# Designing a nanobody against a haloacid dehalogenase-like protein

Our target is haloacid dehalogenase-like hydrolase domain-containing protein 2, from Alphaproteobacteria.

Target sequence: MATTLEGILFDLEGVLYQGGTSIPGAAETLEWTRDRGLKTRFLTNTTLRPRAAVWRRLRDMDLPVDVDDIVTPAMAAVSLLRDRSLRRVHLAAEPALAEDFAGFDLVDVDPDAVVMGDLDAGFDRSRLSGLAGMLLDGAVLVALHKNRLSRPGGNLIVDLGAYVAALEYAAGVDAVVMGKPSGDFFARVLVDMGVSATAGLMIGDDVESDIAGAQAAGLRAVQVMTGKYDPRTAGRAVPDAMIASIADLPGAIAAWT

Starting nanobody, numbered sequentially along the chain: QVQLVESGGGLVQPGGSLRLSCAASGSISFIYGQGWYRQAPGKQRELVAHINSGGDTGYADSVKGRFTISRDNAKNTVYLQMNSLKPEDTAVYYCNEVTYVRVGSMLVRNDGGNSWGQGTQVTVSS

Modelled complex:
Amino acid sequence: MATTLEGILFDLEGVLYQGGTSIPGAAETLEWTRDRGLKTRFLTNTTLRPRAAVWRRLRDMDLPVDVDDIVTPAMAAVSLLRDRSLRRVHLAAEPALAEDFAGFDLVDVDPDAVVMGDLDAGFDRSRLSGLAGMLLDGAVLVALHKNRLSRPGGNLIVDLGAYVAALEYAAGVDAVVMGKPSGDFFARVLVDMGVSATAGLMIGDDVESDIAGAQAAGLRAVQVMTGKYDPRTAGRAVPDAMIASIADLPGAIAAWT
Amino acid sequence: QVQLVESGGGLVQPGGSLRLSCAASGSISFIYGQGWYRQAPGKQRELVAHINSGGDTGYADSVKGRFTISRDNAKNTVYLQMNSLKPEDTAVYYCNEVTYVRVGSMLVRNDGGNSWGQGTQVTVSS
């Protein structure tokens, strides 16, 4: 069992920044990890912003993050597709994400893979039928999330995952889901880092997507008490450790090692 | 100080069921409540299920859908219902409070501390 820490996975909102403002000590903590030669990745579940837009926001907050270390669901999909040598991609997701897929042939016919994400135009019968045809012809289905439902403004809506499940049923395939808390997402991040799960550490504020998701993927998970942390619901997952904020991480890691 | 005594283990065929019991004495003190842990030969002890003071539950992926943790407050007892058992579930099962110890500025989950009971053996053999 490897107990030596080799890599750290950071959540963004609620861990490194909150509401457009960096959390005190975040930049110093990132420099500390870099100075120790720890591999780092920065995870966010945005399905609407390309990696460069995420990076620019972090830069504007003076957070020293390498753009290549940012992992969105779209970039995890890109990594998967490159690893499988799949070149022809049908992107059924936010159009802004096209820049993340610049190395691929974005096509409407005979794709090797369908990347399915949040799409403002929606998924009517005609679009779903076309996607099902691509999958029946052998395209791999990659979903940027598989949430069932959401309640924006308190109103229940059917979310992307219902449409993904409909295609899985119709075409007899299983989607590869990219995004926390998916095991496929964490596995992809670890492969790209070259870090085994037991040598990795997830730092997060969300008890379900960060803590439970990472632990299910074999990572140790540290809960910060900033961001989405709520002491009334914190016990739903049992983190390996807890710290008051990201500023405490260097001392915490030093005490662990 | 809480004392926890595990019982209910045994030998069972694959696909079978067992119900483990954890009788507690003393007060239950934490929002993280109690957990069932297991340790297979040559492996580290792992948390497989927990139930907090408010009744929220959580499970390791390897047991989701098969194991159910519950608590009877009148009897001060925590249960683990284990269904659809597999040979991979073979282990000594321990019940304990889910506790954290301070290490510098960090609270570290106490998985391997010195306040563990004898456990109860579960053997699933084909």

Every structure and binding effect we discuss is inferred by computation, and none is measured.

## 1. S105A

We begin with S105A, which is predicted to have essentially no effect on binding. The nanobody's S105, in the CDR3 loop, rests against the target's D248, and alanine does the same, so the serine hydroxyl seems to add little. Nearby, the nanobody's H50 takes over from its D56 in packing against the target's R236. The starting sequence remains our working design.

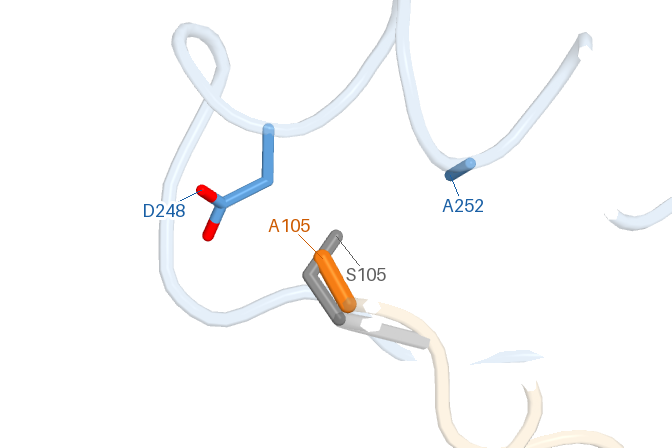
S105A beside the target's D248 and A252, with the old side chain gray, the new one orange and target residues blue. In every panel, a dashed line is a polar contact in that particular model; the discussion ignores those that don't recur across predictions.

## 2. Y32F, L107I and R109F

Placed together in the working design, Y32F, L107I and R109F shift predicted binding sharply for the worse. Y32, in CDR1, normally lies against the target's A234, G235 and M242. L107 touches that same methionine and forms a backbone hydrogen bond with it, while R109 makes a salt bridge to the target's D240. The variant has no reliable placement, so we cannot say which substitution does the damage.

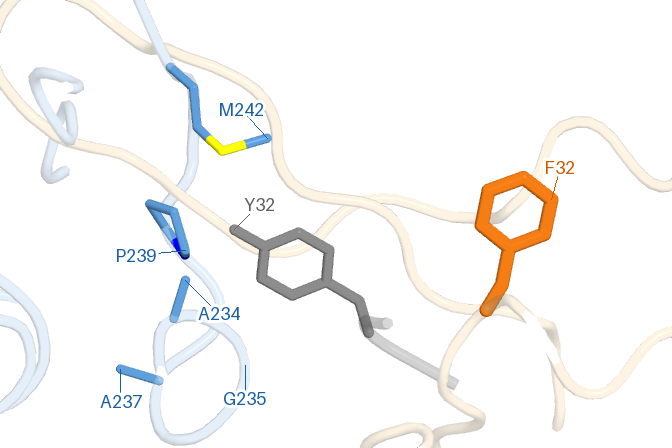
Y32F overlaid on the earlier pose, near the target's A234, G235 and M242.

## 3. R109Y

The R109Y variant's predicted affinity sinks far below that of the working design. Look at what this CDR3 arginine does. Besides the salt bridge, it hydrogen-bonds to the backbone of the target's V238, packs against V238 and D240, and pairs its own backbone with that of D240. Tyrosine yields no dependable complex. A rigid ring may fit poorly beside this acidic residue, and we should not assume that the lost charge is the explanation.

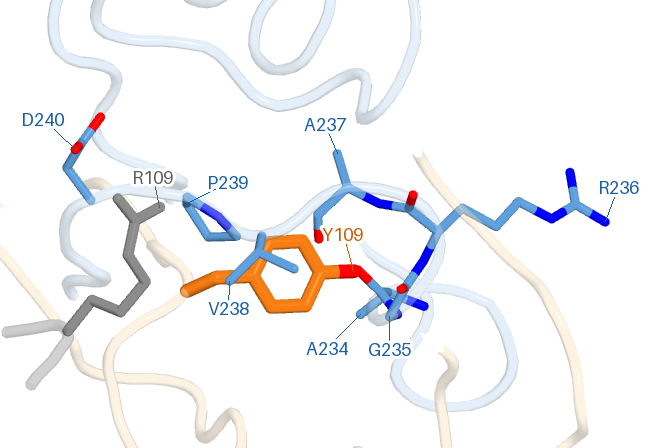
R109Y overlaid on the earlier pose, beside the target's V238, P239 and D240.

## 4. G58K, V98W and Y100R

For G58K, V98W and Y100R together, the prediction is strongly unfavorable. G58, in CDR2, only grazes the target's R236. In CDR3, V98 leans on the target's V238, and Y100 covers its P239 and M242 while hydrogen-bonding to the P239 backbone. Tryptophan could crowd the site, and arginine brings charge to a nonpolar patch, but with an uncertain pose these remain guesses.

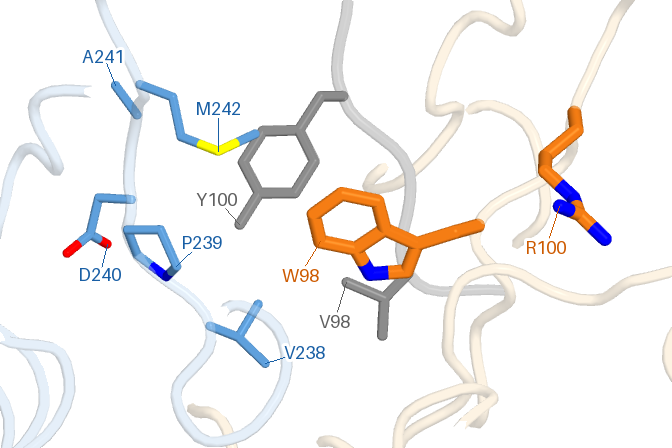
Y100R and V98W overlaid on the earlier pose, along the target's V238 to M242.

## 5. L107V

L107V leaves predicted binding about where it was. Like leucine, valine packs against the target's M242 and keeps the backbone hydrogen bond to it. That bond needs no particular side-chain atoms, which may be why a shorter hydrophobic residue serves about as well. With no gain, we keep leucine.

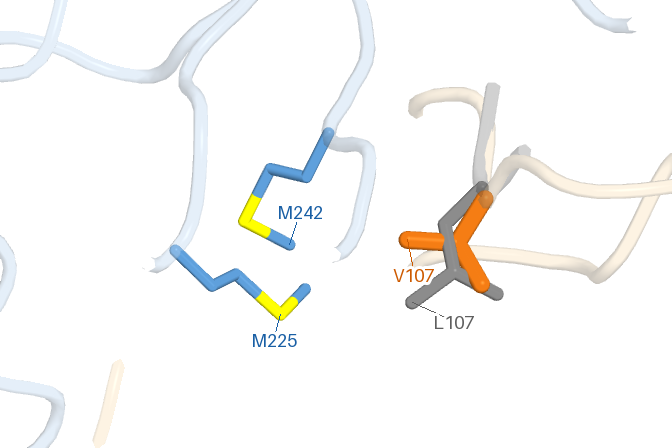
L107V near the target's M225 and M242.

## 6. M106Y

With M106Y, affinity is expected to fall below the working design's. M106, in CDR3, nestles among the target's A241 and I243, on a strand, and A252 and W256, on a helix. Methionine can bend to follow such a hydrophobic hollow. Tyrosine is broad and stiff, with a polar tip, and perhaps cannot. The variant does not settle convincingly on the target.

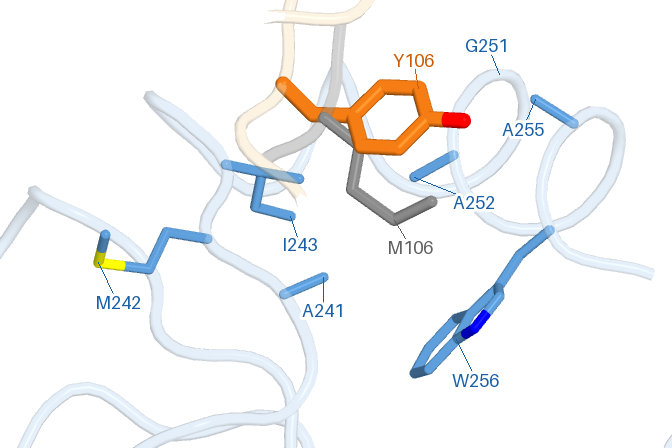
M106Y among the target's A241, I243, A252 and W256.

## 7. M106S

M106S is predicted to be very unfavorable, and again we get no trustworthy pose. Serine is small and polar, so it would presumably leave the hollow beside the target's I243 and W256 empty. Taken with the tyrosine result, this suggests that the site needs filling, and that the shape of the side chain matters too.

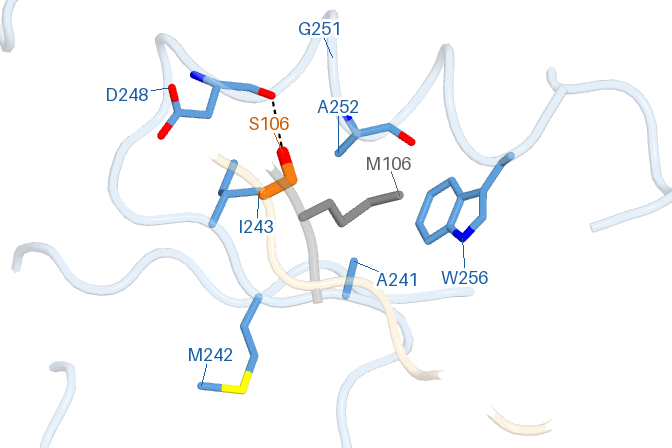
M106S near the target's A241, I243, A252 and W256.

## 8. I31F, V108I and R109Y

Introducing I31F, V108I and R109Y moves predicted binding a long way down. I31, in CDR1, just brushes the target's P231, A234 and G235, while V108, in CDR3, lies against its W256. The variant's position is unresolved. Since R109Y produces a large drop alone, we learn little about its companions.

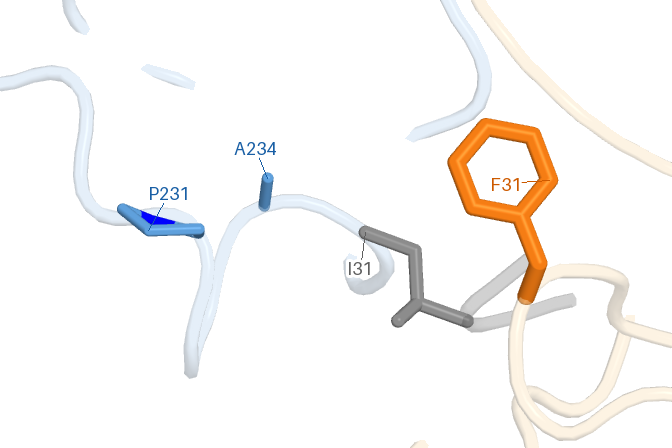
I31F overlaid on the earlier pose, near the target's P231 and A234.

## 9. I31T, N52S and Y100W

The variant carrying I31T, N52S and Y100W has a lower predicted affinity than the working design. I31 is peripheral, as is N52 in CDR2, which skims the target's G235 and R236. Y100 has more to lose, since tryptophan removes its hydroxyl and puts a larger ring over the target's P239 and M242. Without a credible complex, though, the contacts cannot assign the loss.

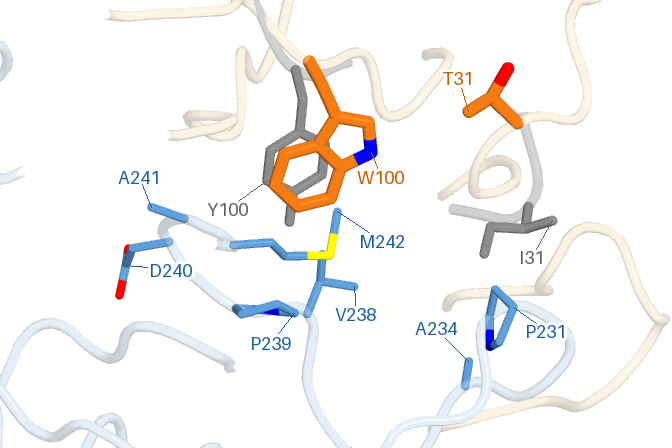
Y100W and I31T with the target's P231, A234 and V238 to M242.

## 10. G58E, Y100G and L107G

G58E, Y100G and L107G are, as a set, predicted to be unfavorable, and no clear binding arrangement emerges. Glutamate adds a charge near the target's R236. The glycines strip away side chains that cover the target's M242, and they probably loosen CDR3. That is a plausible cost, although the three substitutions cannot be separated here.

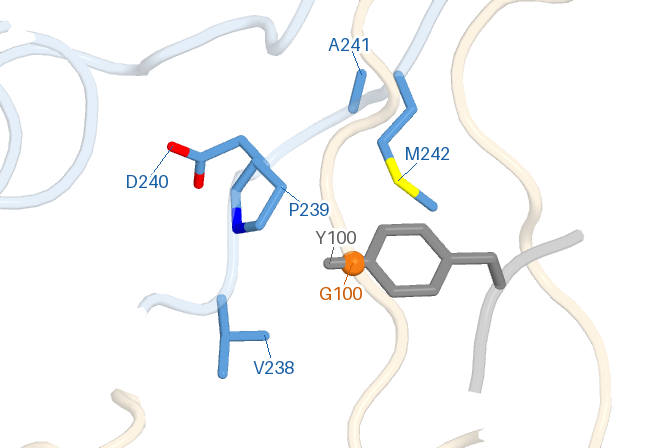
Y100G overlaid on the earlier pose, beside the target's P239 and M242.

## 11. R109I

In the working design, R109I shifts computed binding steeply downward, leaving no pose we can rely on. Isoleucine offers none of arginine's polar side-chain contacts with the target's V238 and D240, and it branches right next to the backbone. As with tyrosine, awkward uncharged bulk may interfere with the backbone pairing to D240.

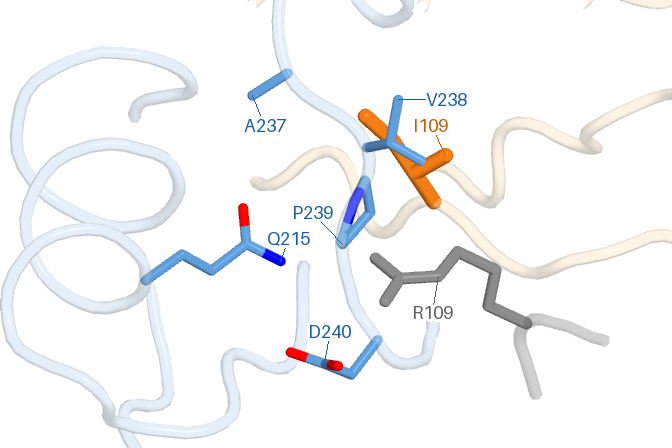
R109I overlaid on the earlier pose, near the target's Q215, V238 and D240.

## 12. V98Y, S105K and R109A

With V98Y, S105K and R109A, modelled affinity stays about level with the working design's. Y98 still packs against the target's V238, and K105 against its D248. Now notice A109. The salt bridge is gone, yet the backbone hydrogen bond to the target's D240 survives.

The rest of the nanobody adjusts. Y32 and N52 gain hydrogen bonds to the backbone of the target's A237 and R232, respectively, while framework residue L47 and CDR2 residue H50 let go of its V238. These shifts may offset a loss, but at least in this combination the salt bridge appears dispensable. We carry none of the substitutions forward.

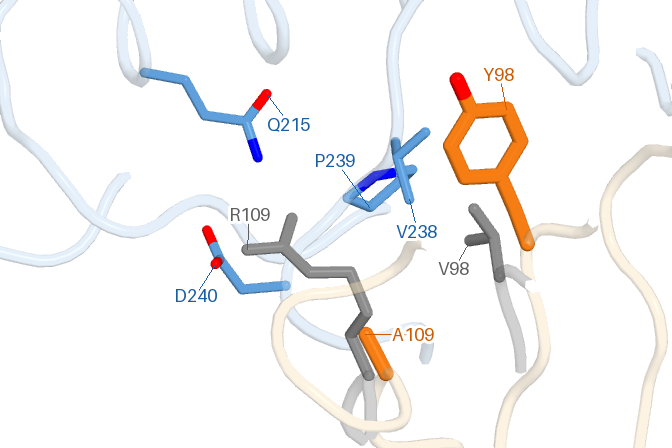
R109A and V98Y beside the target's V238, P239 and D240.

## 13. Y32A, T57H and L107I

The prediction for Y32A, T57H and L107I is unfavorable. Alanine removes the CDR1 ring that lies against the target's A234, G235 and M242. T57, in CDR2, hardly reaches the target's R236, and L107I reshapes another contact with M242. Because valine is tolerated at 107, the missing ring is a reasonable suspect, but the pose is too uncertain to confirm it.

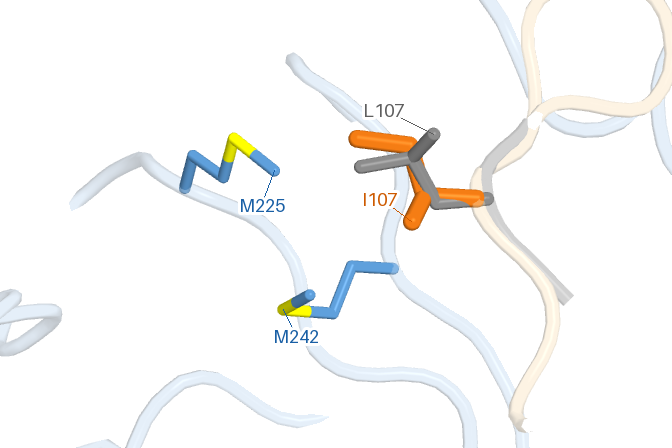
L107I near the target's M225 and M242.

## 14. I31F, Y32I and Y100I

Together, I31F, Y32I and Y100I push predicted binding far below the working design's. A ring appears at peripheral position 31, while both tyrosines that meet the target's M242 become shorter, branched residues. Those may cover the surface less well. We have no firm placement, and no way to divide the effect.

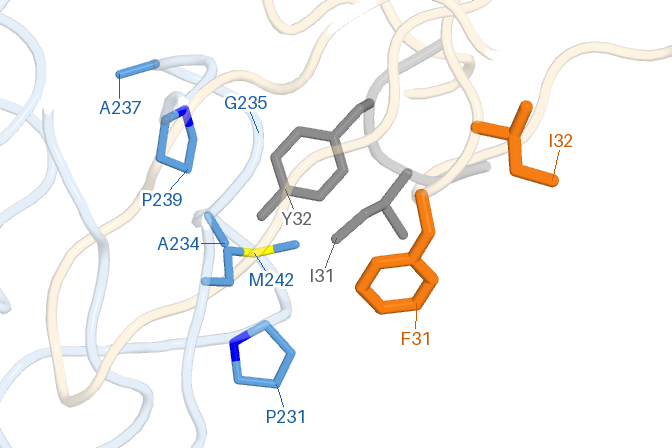
Y32I and I31F overlaid on the earlier pose, near the target's P231, A234, G235 and M242.

## 15. G33E, Y100F and R102A

The variant with G33E, Y100F and R102A rises far above the working design in predicted affinity. Neither position 33, in CDR1, nor position 102, in CDR3, holds a steady target contact before or after. At 100, the hydrogen bond to the target's P239 disappears, but phenylalanine packs more widely, adding V238 and A241 to P239 and M242. Without a hydroxyl to satisfy, the ring may sit more comfortably on this nonpolar patch.

Elsewhere, the nanobody's F30 reaches the target's M242, Y32 hydrogen-bonds to the backbone of its A237, and G54 pairs backbones with its P231. Y32 leaves the target's G235, and L47 and H50 leave its V238. It is tempting to credit phenylalanine, but the other substitutions could act through loop shape or charge. All three enter our new working design.

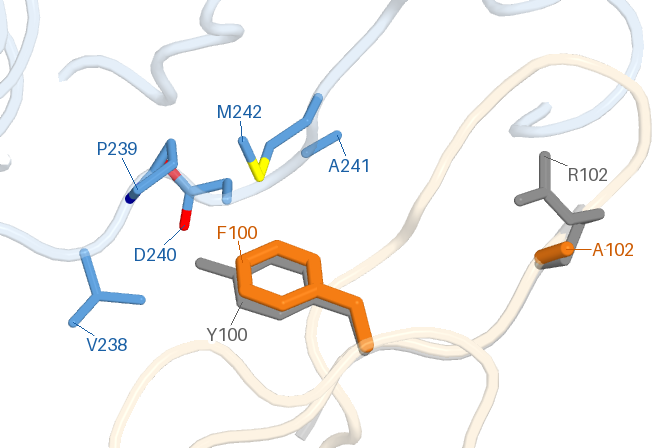
Y100F and R102A with the target's V238 to M242.

## 16. N52T

Added to this new working design, N52T is predicted to be favorable. By now, N52 makes only glancing contact with the target's P231 and R232. Threonine hydrogen-bonds to the R232 backbone and packs against R232 and A234. Its hydroxyl and methyl groups seem well matched to a loop offering both exposed backbone and a small nonpolar surface. This time the gain belongs to a single substitution, and we keep it.

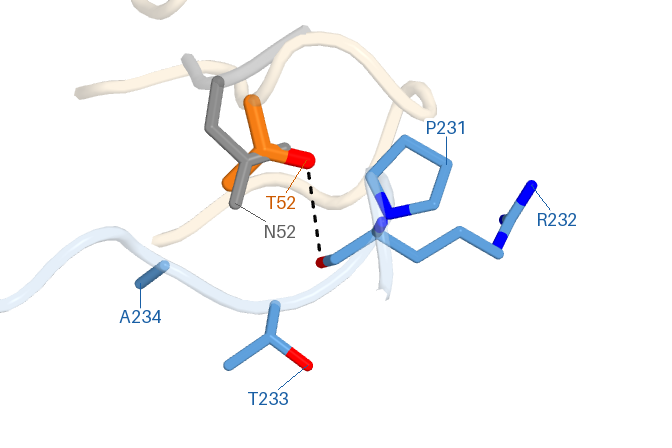
N52T beside the target's P231, R232, T233 and A234.

## 17. F100I

F100I shifts predicted binding strongly for the worse. Phenylalanine spans the target's V238, P239, A241 and M242, whereas the isoleucine variant cannot be placed with any assurance. Both residues are hydrophobic, so the reach and flat face of the ring probably matter. We keep phenylalanine.

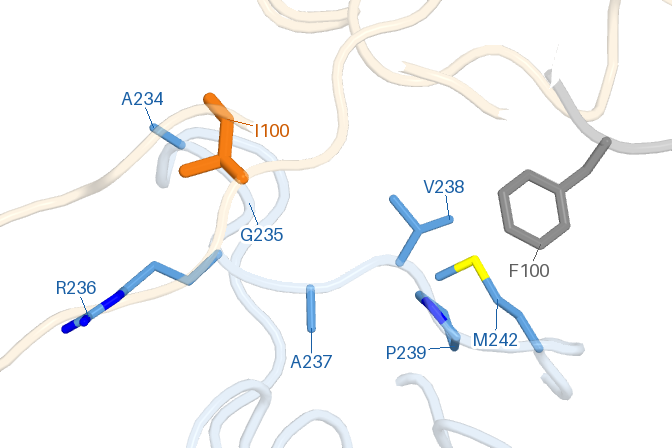
F100I overlaid on the earlier pose, near the target's V238, P239 and M242.

## What this target wants from a binder

The best design overall comes from round 16 and carries G33E, N52T, Y100F and R102A. It is predicted to bind far better than the start, with moderate confidence in the modelled interface.

Final sequence: QVQLVESGGGLVQPGGSLRLSCAASGSISFIYEQGWYRQAPGKQRELVAHITSGGDTGYADSVKGRFTISRDNAKNTVYLQMNSLKPEDTAVYYCNEVTFVAVGSMLVRNDGGNSWGQGTQVTVSS

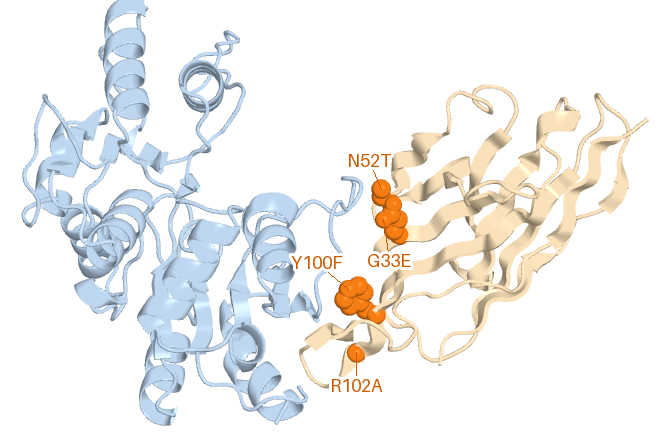
The whole final complex, with the target pale blue, the nanobody pale orange and side chains that differ from the start as orange spheres.

The predictions favor a CDR3 that pairs its backbone with the target's, through position 107 to M242 and position 109 to D240. Around that pairing, they favor phenylalanine at 100 over the target's V238 to M242, and flexible, hydrophobic methionine at 106 between its strand and helix. Leucine or valine serves at 107, and serine or alanine at 105. In CDR1, F30 and Y32 add aromatic cover over the target's M242, though neither is tested alone.

In CDR2, the predictions favor small, polar threonine at 52. In the final model, it joins S53 and G54 in hydrogen-bonding to the target's P231 and R232, while the nanobody's D56 forms a salt bridge with R232.

They disfavor isoleucine at 100, serine or tyrosine at 106, and tyrosine or isoleucine at 109. Arginine stays at 109, but it no longer makes its salt bridge in the final model. What this position seems to need is a side chain that leaves the backbone free to meet the target's D240.